# Mutating a nanobody against an ABM domain-containing protein

Our starting design was a 112-residue nanobody, modelled with its CDR1 and CDR2 loops against an ABM domain-containing protein from a Solirubrobacterales bacterium.

The target: MAVGLRIKFEGGTQEQYDALHSHMGVDQNPPQGLIFHSAGPIEGGWGVIDFWQSREAFDRFVQSRLQPALQELGDRTMQTPPDVREFPVHNITKP

The starting nanobody: EVQLVESGGGLVQAGGSLRLSCVASGILILFSEIAWYRQPPGNERDWVATIFWIKTDYADSVKGRFTVSRDNAKNTLYLQMNSLEPEDTATYYCWDEVRKIWGQGTLVTVSS

This is the structural model for those sequences.
């Protein structure tokens, strides 16, 4: 079942996000199972809204691509873990 | 449901090494603040080390000898213990700081 994720990086900055995003090469090599990724500033930090084909696809991305990138970047990326809130996707309308 | 299960304890000679495992289920360890604690026989539980996101921290008594690490593919936290001393004898637990959940523990005995 497709899932939506509301993600907040408390205290996160554009520079920290850009370092992580470009290091993983997400635009050039989108993760398997990613439907849509969006990111921008929010009150108190940095926000991400994602849609994935399944929660398992997101978990595989976290384990195989995100965590190694965090280890390599160290203090050049977000310094606190995200608050991740999941909802089941009932409907997606595309223009 | 969240569970933490420790393993890898045993009997080891002073100066030896041992690696403990803490397998998590119901959470992703990368997003969790997880700590190792130990309880020497007849004593209270003492903090050993914490891993939180990309940061690690250690008790002074174990710095330079113990190392925490993660294998996110296995959702497992490790405690590598080197240069073990008899004073390191304890039951070792992993602890989820947010959910206030202990594992069942694994016994480490260091003989002189």
């Amino acid at each position: 079942m497709a899932v939506g994720l509301r993600i907040k990086f408390e205290g996160g900055t554009q520079e920290q996000y850009d370092a992580l995003h470009s290091h993983m090469g997400v635009d050039q090599n989108p993760p398997q199972g990613l439907i849509f990724h969006s990111a921008g500033p929010i009150e108190g930090g940095w926000g991400v809204i994602d849609f994935w084909q399944s929660r398992e696809a997101f978990d595989r991305f976290v384990q195989s691509r995100l965590q190694p990138a965090l280890q390599e970047l160290g203090d050049r990326t977000m310094q606190t873990p995200p608050d991740v809130r999941e909802f089941p996707v009932h409907n997606i309308t595309k223009p | 449901e969240v569970q933490l299960v420790e393993s890898g304890g045993g009997l080891v000679q002073a100066g030896g090494s041992l690696r403990l495992s803490c397998v998590a289920s119901g959470i992703l360890i990368l997003f969790s603040e997880i700590a190792w604690y130990r309880q020497p026989p007849g004593n209270e539980r003492d903090w050993v080390a914490t891993i939180f996101w990309i940061k690690t921290d250690y008790a002074d008594s174990v710095k330079g000898r113990f190392t925490v690490s993660r294998d996110n593919a296995k959702n497992t936290l490790y405690l590598q213990m080197n240069s073990l001393e008899p004073e390191d004898t304890a039951t070792y637990y992993c602890w989820d700081e947010v959910r206030k959940i202990w594992g069942q523990g694994t016994l480490v005995t260091v003989s002189s």

Numbering runs sequentially along each chain, rather than by an antibody scheme. In CDR1, Leu30 rested on target Val62, while Phe31 lay among target Phe58, Leu66, Pro82 and Val84. In CDR2, Phe52, Trp53 and Ile54 together covered target Leu70 and the loop around Pro81. Framework Asn72 hydrogen-bonded to target Gln63 and Gln67.

Every structure and every shift in binding that we will see was computed, and none was checked by experiment. Each mutant was made from, and compared with, the best design so far, which we'll call the template.

## Leu30 to Asn, Trp53 to Thr

With Leu30 changed to Asn and Trp53 to Thr, the mutant ranked lower. Trp53 had spread across target Phe9, Leu70 and residues 79 to 82, and hydrogen-bonded to the target backbone at Met78. Small polar side chains would presumably replace little of that, or of leucine's contact with target Val62. The model could not place this mutant reliably.

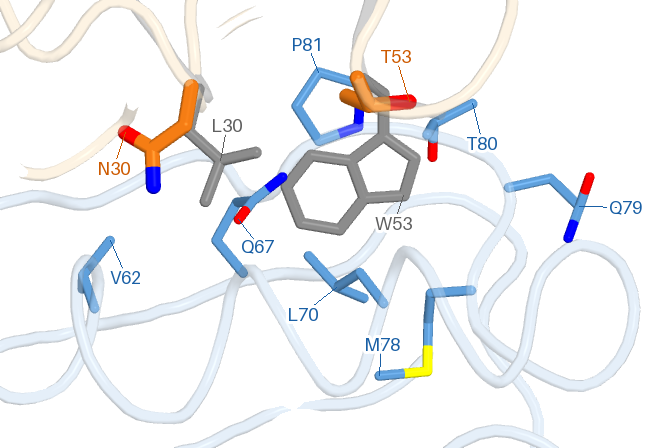
Trp53 to Thr and Leu30 to Asn, overlaid on the template's pose near target Val62, Leu70 and Pro81, with old side chains gray, new ones orange and target residues blue. Only one of the repeated predictions is pictured each time, with dashes for its possible hydrogen bonds; the text follows the consensus of the predictions, so the two can differ.

## Phe52 to Tyr

Changing Phe52 to Tyr left predicted affinity about the same. Either ring lay against target Pro81, and the added hydroxyl found no partner on the target.

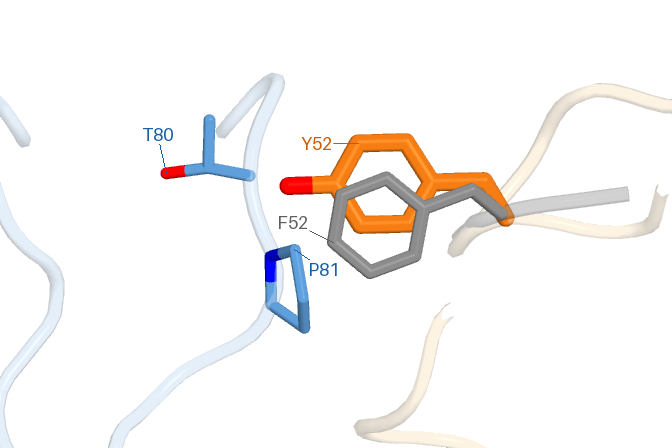
Phe52 to Tyr beside target Thr80 and Pro81.

## Trp53 to Phe, Ile54 to Val

Predicted affinity fell when Trp53 became Phe and Ile54 became Val, and no dependable pose emerged. Phenylalanine lacks the ring NH that tryptophan can offer the backbone of target Met78, and valine has less reach than the isoleucine that met target Leu70 and Gly74. Either loss could have mattered.

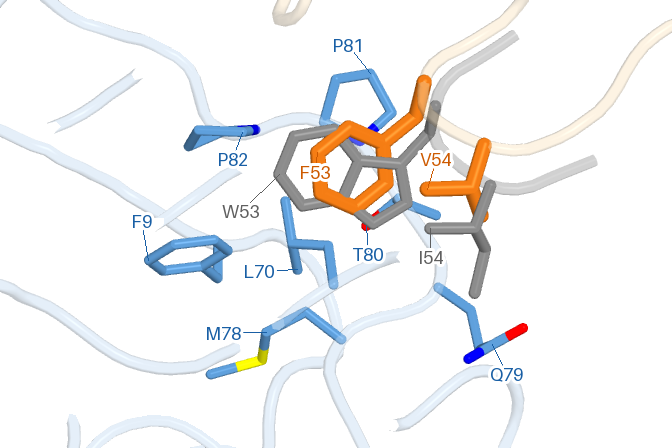
Trp53 to Phe and Ile54 to Val near target Leu70, Met78 and Pro81.

## Leu30 to Val, Phe31 to Asp

Leu30 to Val with Phe31 to Asp gave a mutant less likely to bind, by the model. Its placement was uncertain. Putting a charge into Phe31's hydrophobic pocket was probably costly, though valine may also have fallen short of target Val62.

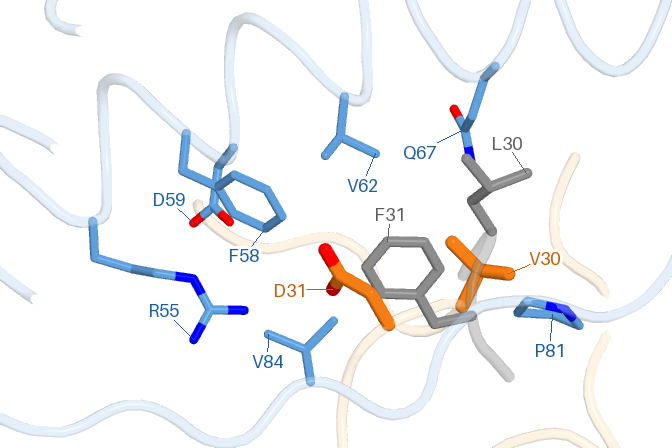
Phe31 to Asp and Leu30 to Val near target Phe58, Val62 and Val84.

## Leu28 to Phe

When Leu28 became Phe, predicted affinity rose sharply. Leucine had only grazed target Arg55 and Asp59. The ring settled against target Arg55, Phe58, Val84 and Glu86, apparently filling a space between helix and strand. Elsewhere, the binder's Ile27 gained a backbone hydrogen bond to target Arg55, its Leu30 reached target Leu66, and its Arg70 hydrogen-bonded to target Gln67. This mutant became the template.

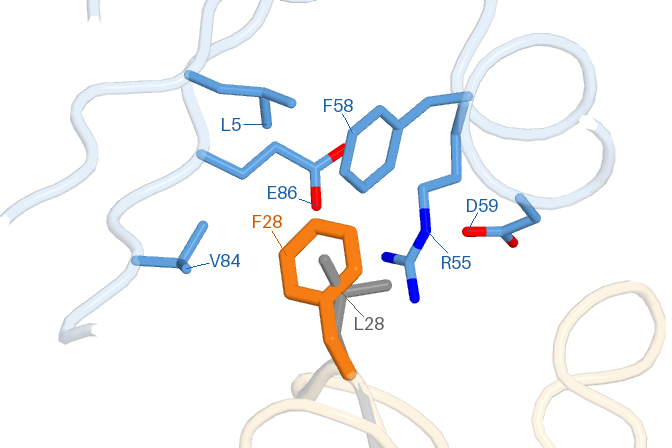
Leu28 to Phe among target Arg55, Phe58, Val84 and Glu86, with the old binder overlaid on the new pose.

## Ile27 to Asp, Phe28 to Leu

The mutant combining Ile27 to Asp with Phe28 to Leu ranked far lower and had no trustworthy pose. Giving up the ring that spanned target Phe58 and Val84 could explain this by itself, so we cannot judge the aspartate.

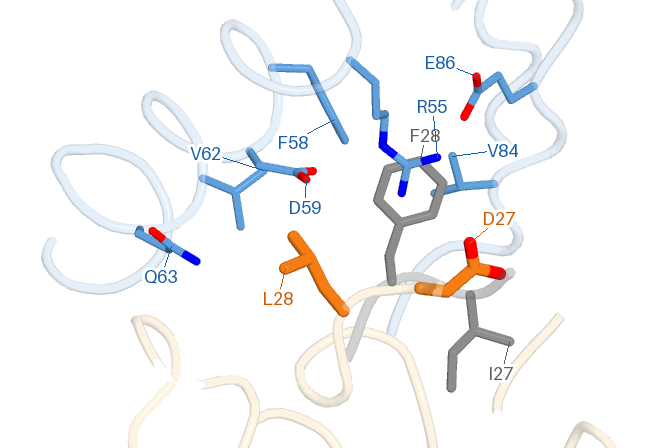
Phe28 to Leu and Ile27 to Asp near target Arg55, Phe58 and Val84.

## Phe31 to Ser

Replacing Phe31 with Ser decreased predicted affinity. Serine touched only target Pro81, leaving the pocket of Phe58, Leu66, Pro82 and Val84. The binder's Phe28 also traded target Arg55 and Glu86 for Val62, and its Ile27 lost the backbone hydrogen bond. Phe31 seemed to help seat the rest of CDR1.

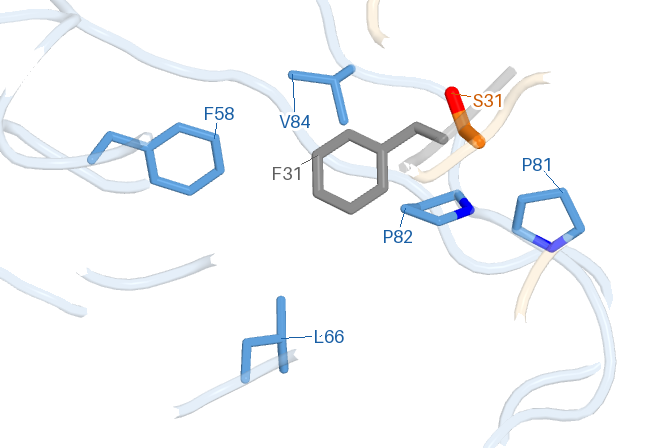
Phe31 to Ser among target Phe58, Leu66, Pro81, Pro82 and Val84.

## Phe52 to Tyr, Ile54 to Leu

Phe52 to Tyr together with Ile54 to Leu ranked higher. Tyrosine kept the contact with target Pro81, while leucine, which branches farther from the backbone than isoleucine, added target Gln71 to Leu70. The binder's Leu30 shifted from target Leu66 to Gln67, its Trp53 left target Phe9, and its Arg70 lost the bond to target Gln67. Since Tyr52 alone had been neutral on an earlier template, Leu54 was the likelier contributor. Both mutations were carried forward.

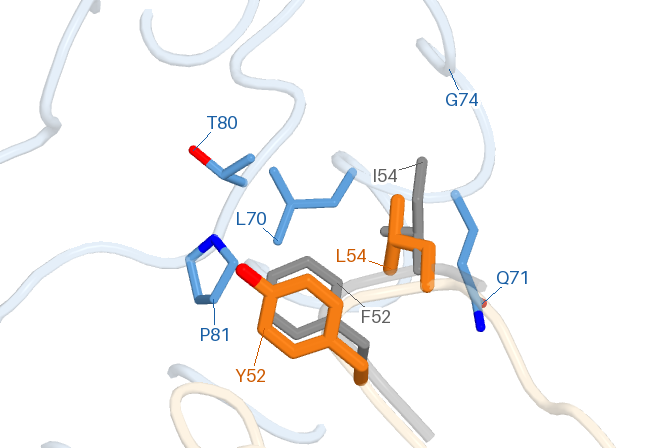
Ile54 to Leu and Phe52 to Tyr near target Leu70, Gln71 and Pro81.

## Leu30 to Trp, Leu54 to Ser

Predicted affinity fell steeply with Leu30 to Trp and Leu54 to Ser, and the model found no convincing arrangement. Tryptophan may have been too bulky beside target Val62 and Gln67, or serine too small and polar to cover target Leu70 and Gln71.

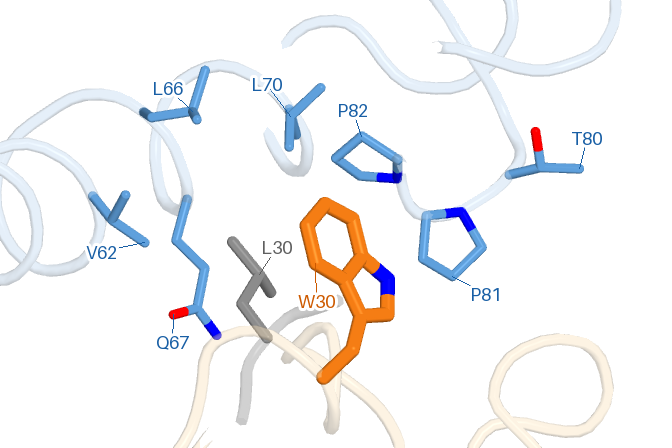
Leu30 to Trp near target Val62, Leu66, Gln67 and Leu70.

## Phe28 to Met

With Met in place of Phe28, the nanobody was much less likely to bind, by the model. Methionine kept target Arg55 and Phe58 and picked up Val62, but lost the strand residues Val84 and Glu86. Backbone hydrogen bonds from the binder's Ile27 and Asn72 disappeared, though its Ala73 gained one, and its Phe31 lost target Leu66. A flexible chain seemed a poor substitute for a flat ring.

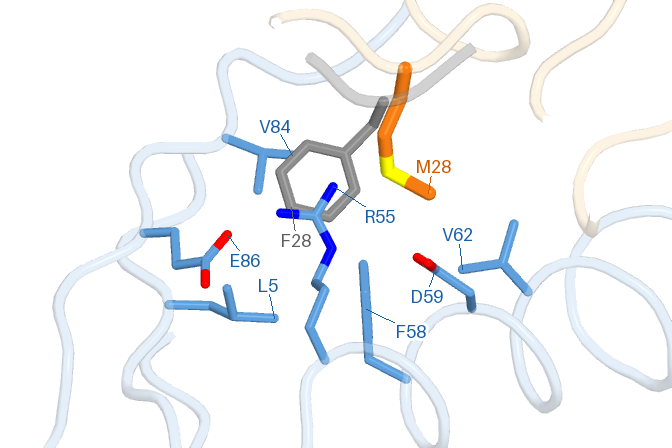
Phe28 to Met among target Arg55, Phe58, Val62, Val84 and Glu86.

## Leu30 to Phe

Mutating Leu30 to Phe increased predicted affinity. The ring retained target Val62 and Gln67 and extended to Leu70, plausibly burying more of the hydrophobic helical surface. We now had a new template.

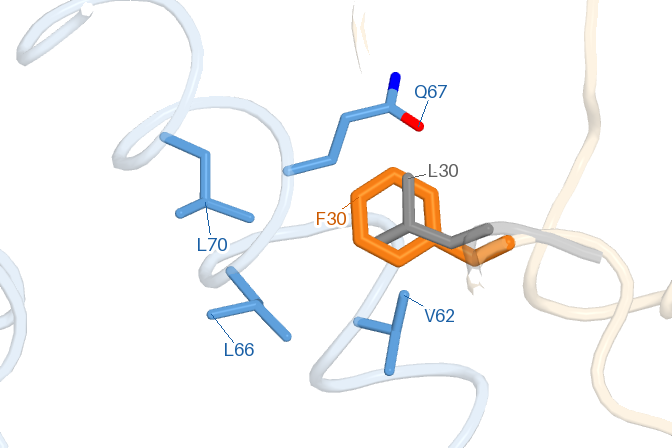
Leu30 to Phe beside target Val62, Leu66, Gln67 and Leu70.

## Ile27 to Tyr

The Ile27 to Tyr mutant ranked lower. Its backbone hydrogen bond to target Arg55 survived, and the binder's Phe28 even gained target Leu5. The contacts do not explain this decline.

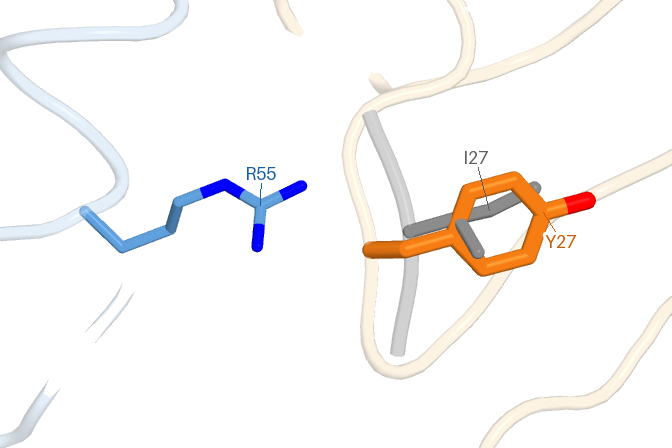
Ile27 to Tyr beside target Arg55.

## Ile29 to Val

Ile29 to Val made little difference to the ranking. Neither side chain had a lasting contact with the target, and the template stayed as it was.

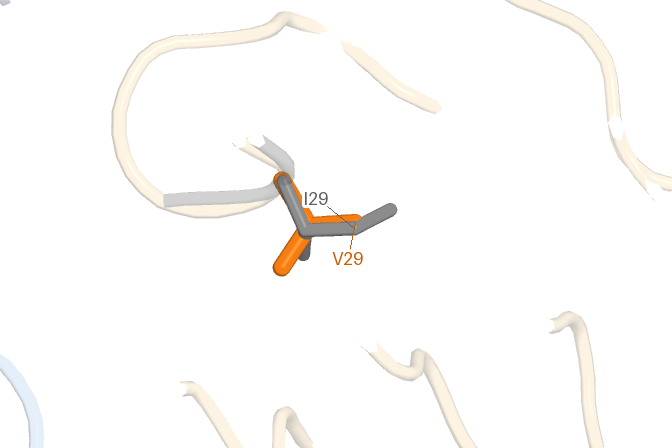
Ile29 to Val, with no target residue close enough to show.

## Phe31 to Leu

Swapping Phe31 for Leu made predicted affinity fall a long way, leaving the pose unresolved. As serine had also fared poorly, the pocket around target Phe58 and Pro82 appeared to need the ring's size and shape, beyond mere hydrophobicity.

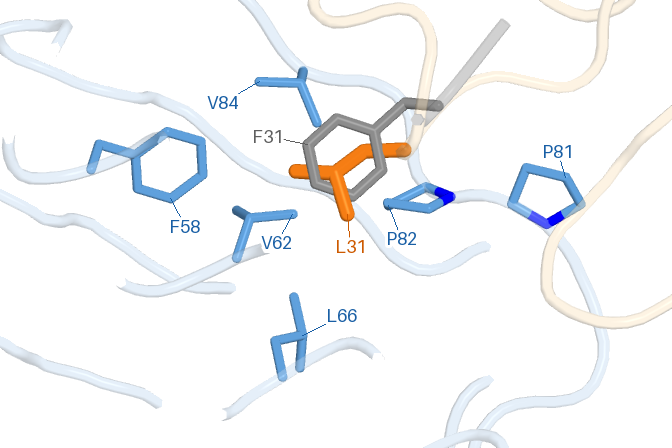
Phe31 to Leu near target Phe58, Leu66, Pro82 and Val84.

## Phe30 to Tyr

On changing Phe30 to Tyr, predicted affinity decreased greatly. The ring still met target Val62, Gln67 and Leu70, and only the contact between the binder's Leu54 and target Gln71 was lost. Burying an unpaired hydroxyl may have been costly, but the contacts hardly account for so large a drop.

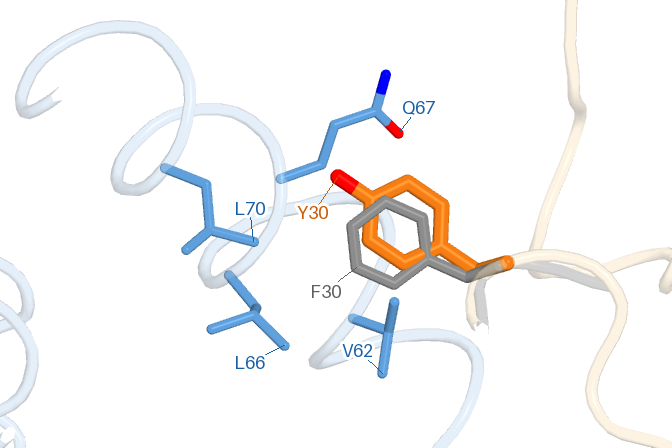
Phe30 to Tyr beside target Val62, Leu66, Gln67 and Leu70.

## Ile29 to Val, Thr56 to Ile

Pairing Ile29 to Val with Thr56 to Ile left the ranking essentially level. Neither position engaged the target steadily, before or after, and neither mutation was kept.

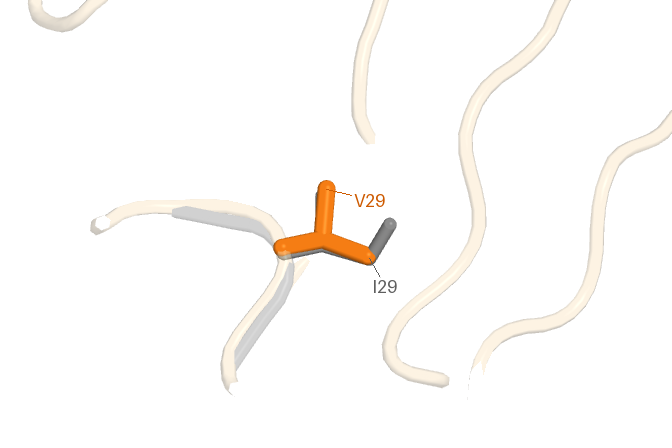
Ile29 to Val, with no target residue within drawing range.

## The final design

The best design carried Leu28 to Phe, Leu30 to Phe, Phe52 to Tyr and Ile54 to Leu. It ranked far higher than the start, and the model was confident of its interface.

Its sequence: EVQLVESGGGLVQAGGSLRLSCVASGIFIFFSEIAWYRQPPGNERDWVATIYWLKTDYADSVKGRFTVSRDNAKNTLYLQMNSLEPEDTATYYCWDEVRKIWGQGTLVTVSS

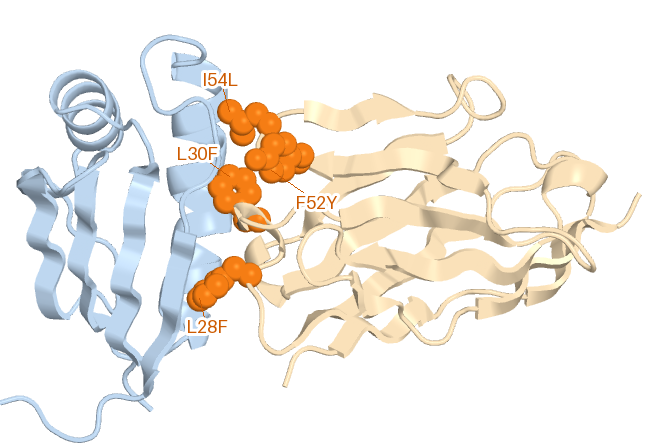
The final complex, with the target pale blue, the binder pale orange and the side chains that differ from the start as orange spheres.

## What this target wants

The predictions favor three phenylalanines in CDR1: Phe28 bridging target Phe58 and Val84, Phe30 lying along target Val62, Gln67 and Leu70, and Phe31 filling the pocket by target Leu66 and Pro82. In CDR2 they favor Phe or Tyr at 52 against target Pro81, and probably Leu at 54 against target Leu70 and Gln71. Trp53, covering the target's loop and bonding to its Met78 backbone, looks worth keeping, although it was never mutated alone.

Around this core, the binder's Ile27 and Asn72 supplied modelled hydrogen bonds to the helical residues, while positions 29 and 56 tolerated the changes tried. The predictions argue against Leu or Met at 28, Ser or Leu at 31, and Tyr at 27 or 30. On this surface, even a hydrophobic substitute or a single extra hydroxyl could cost much of the predicted affinity.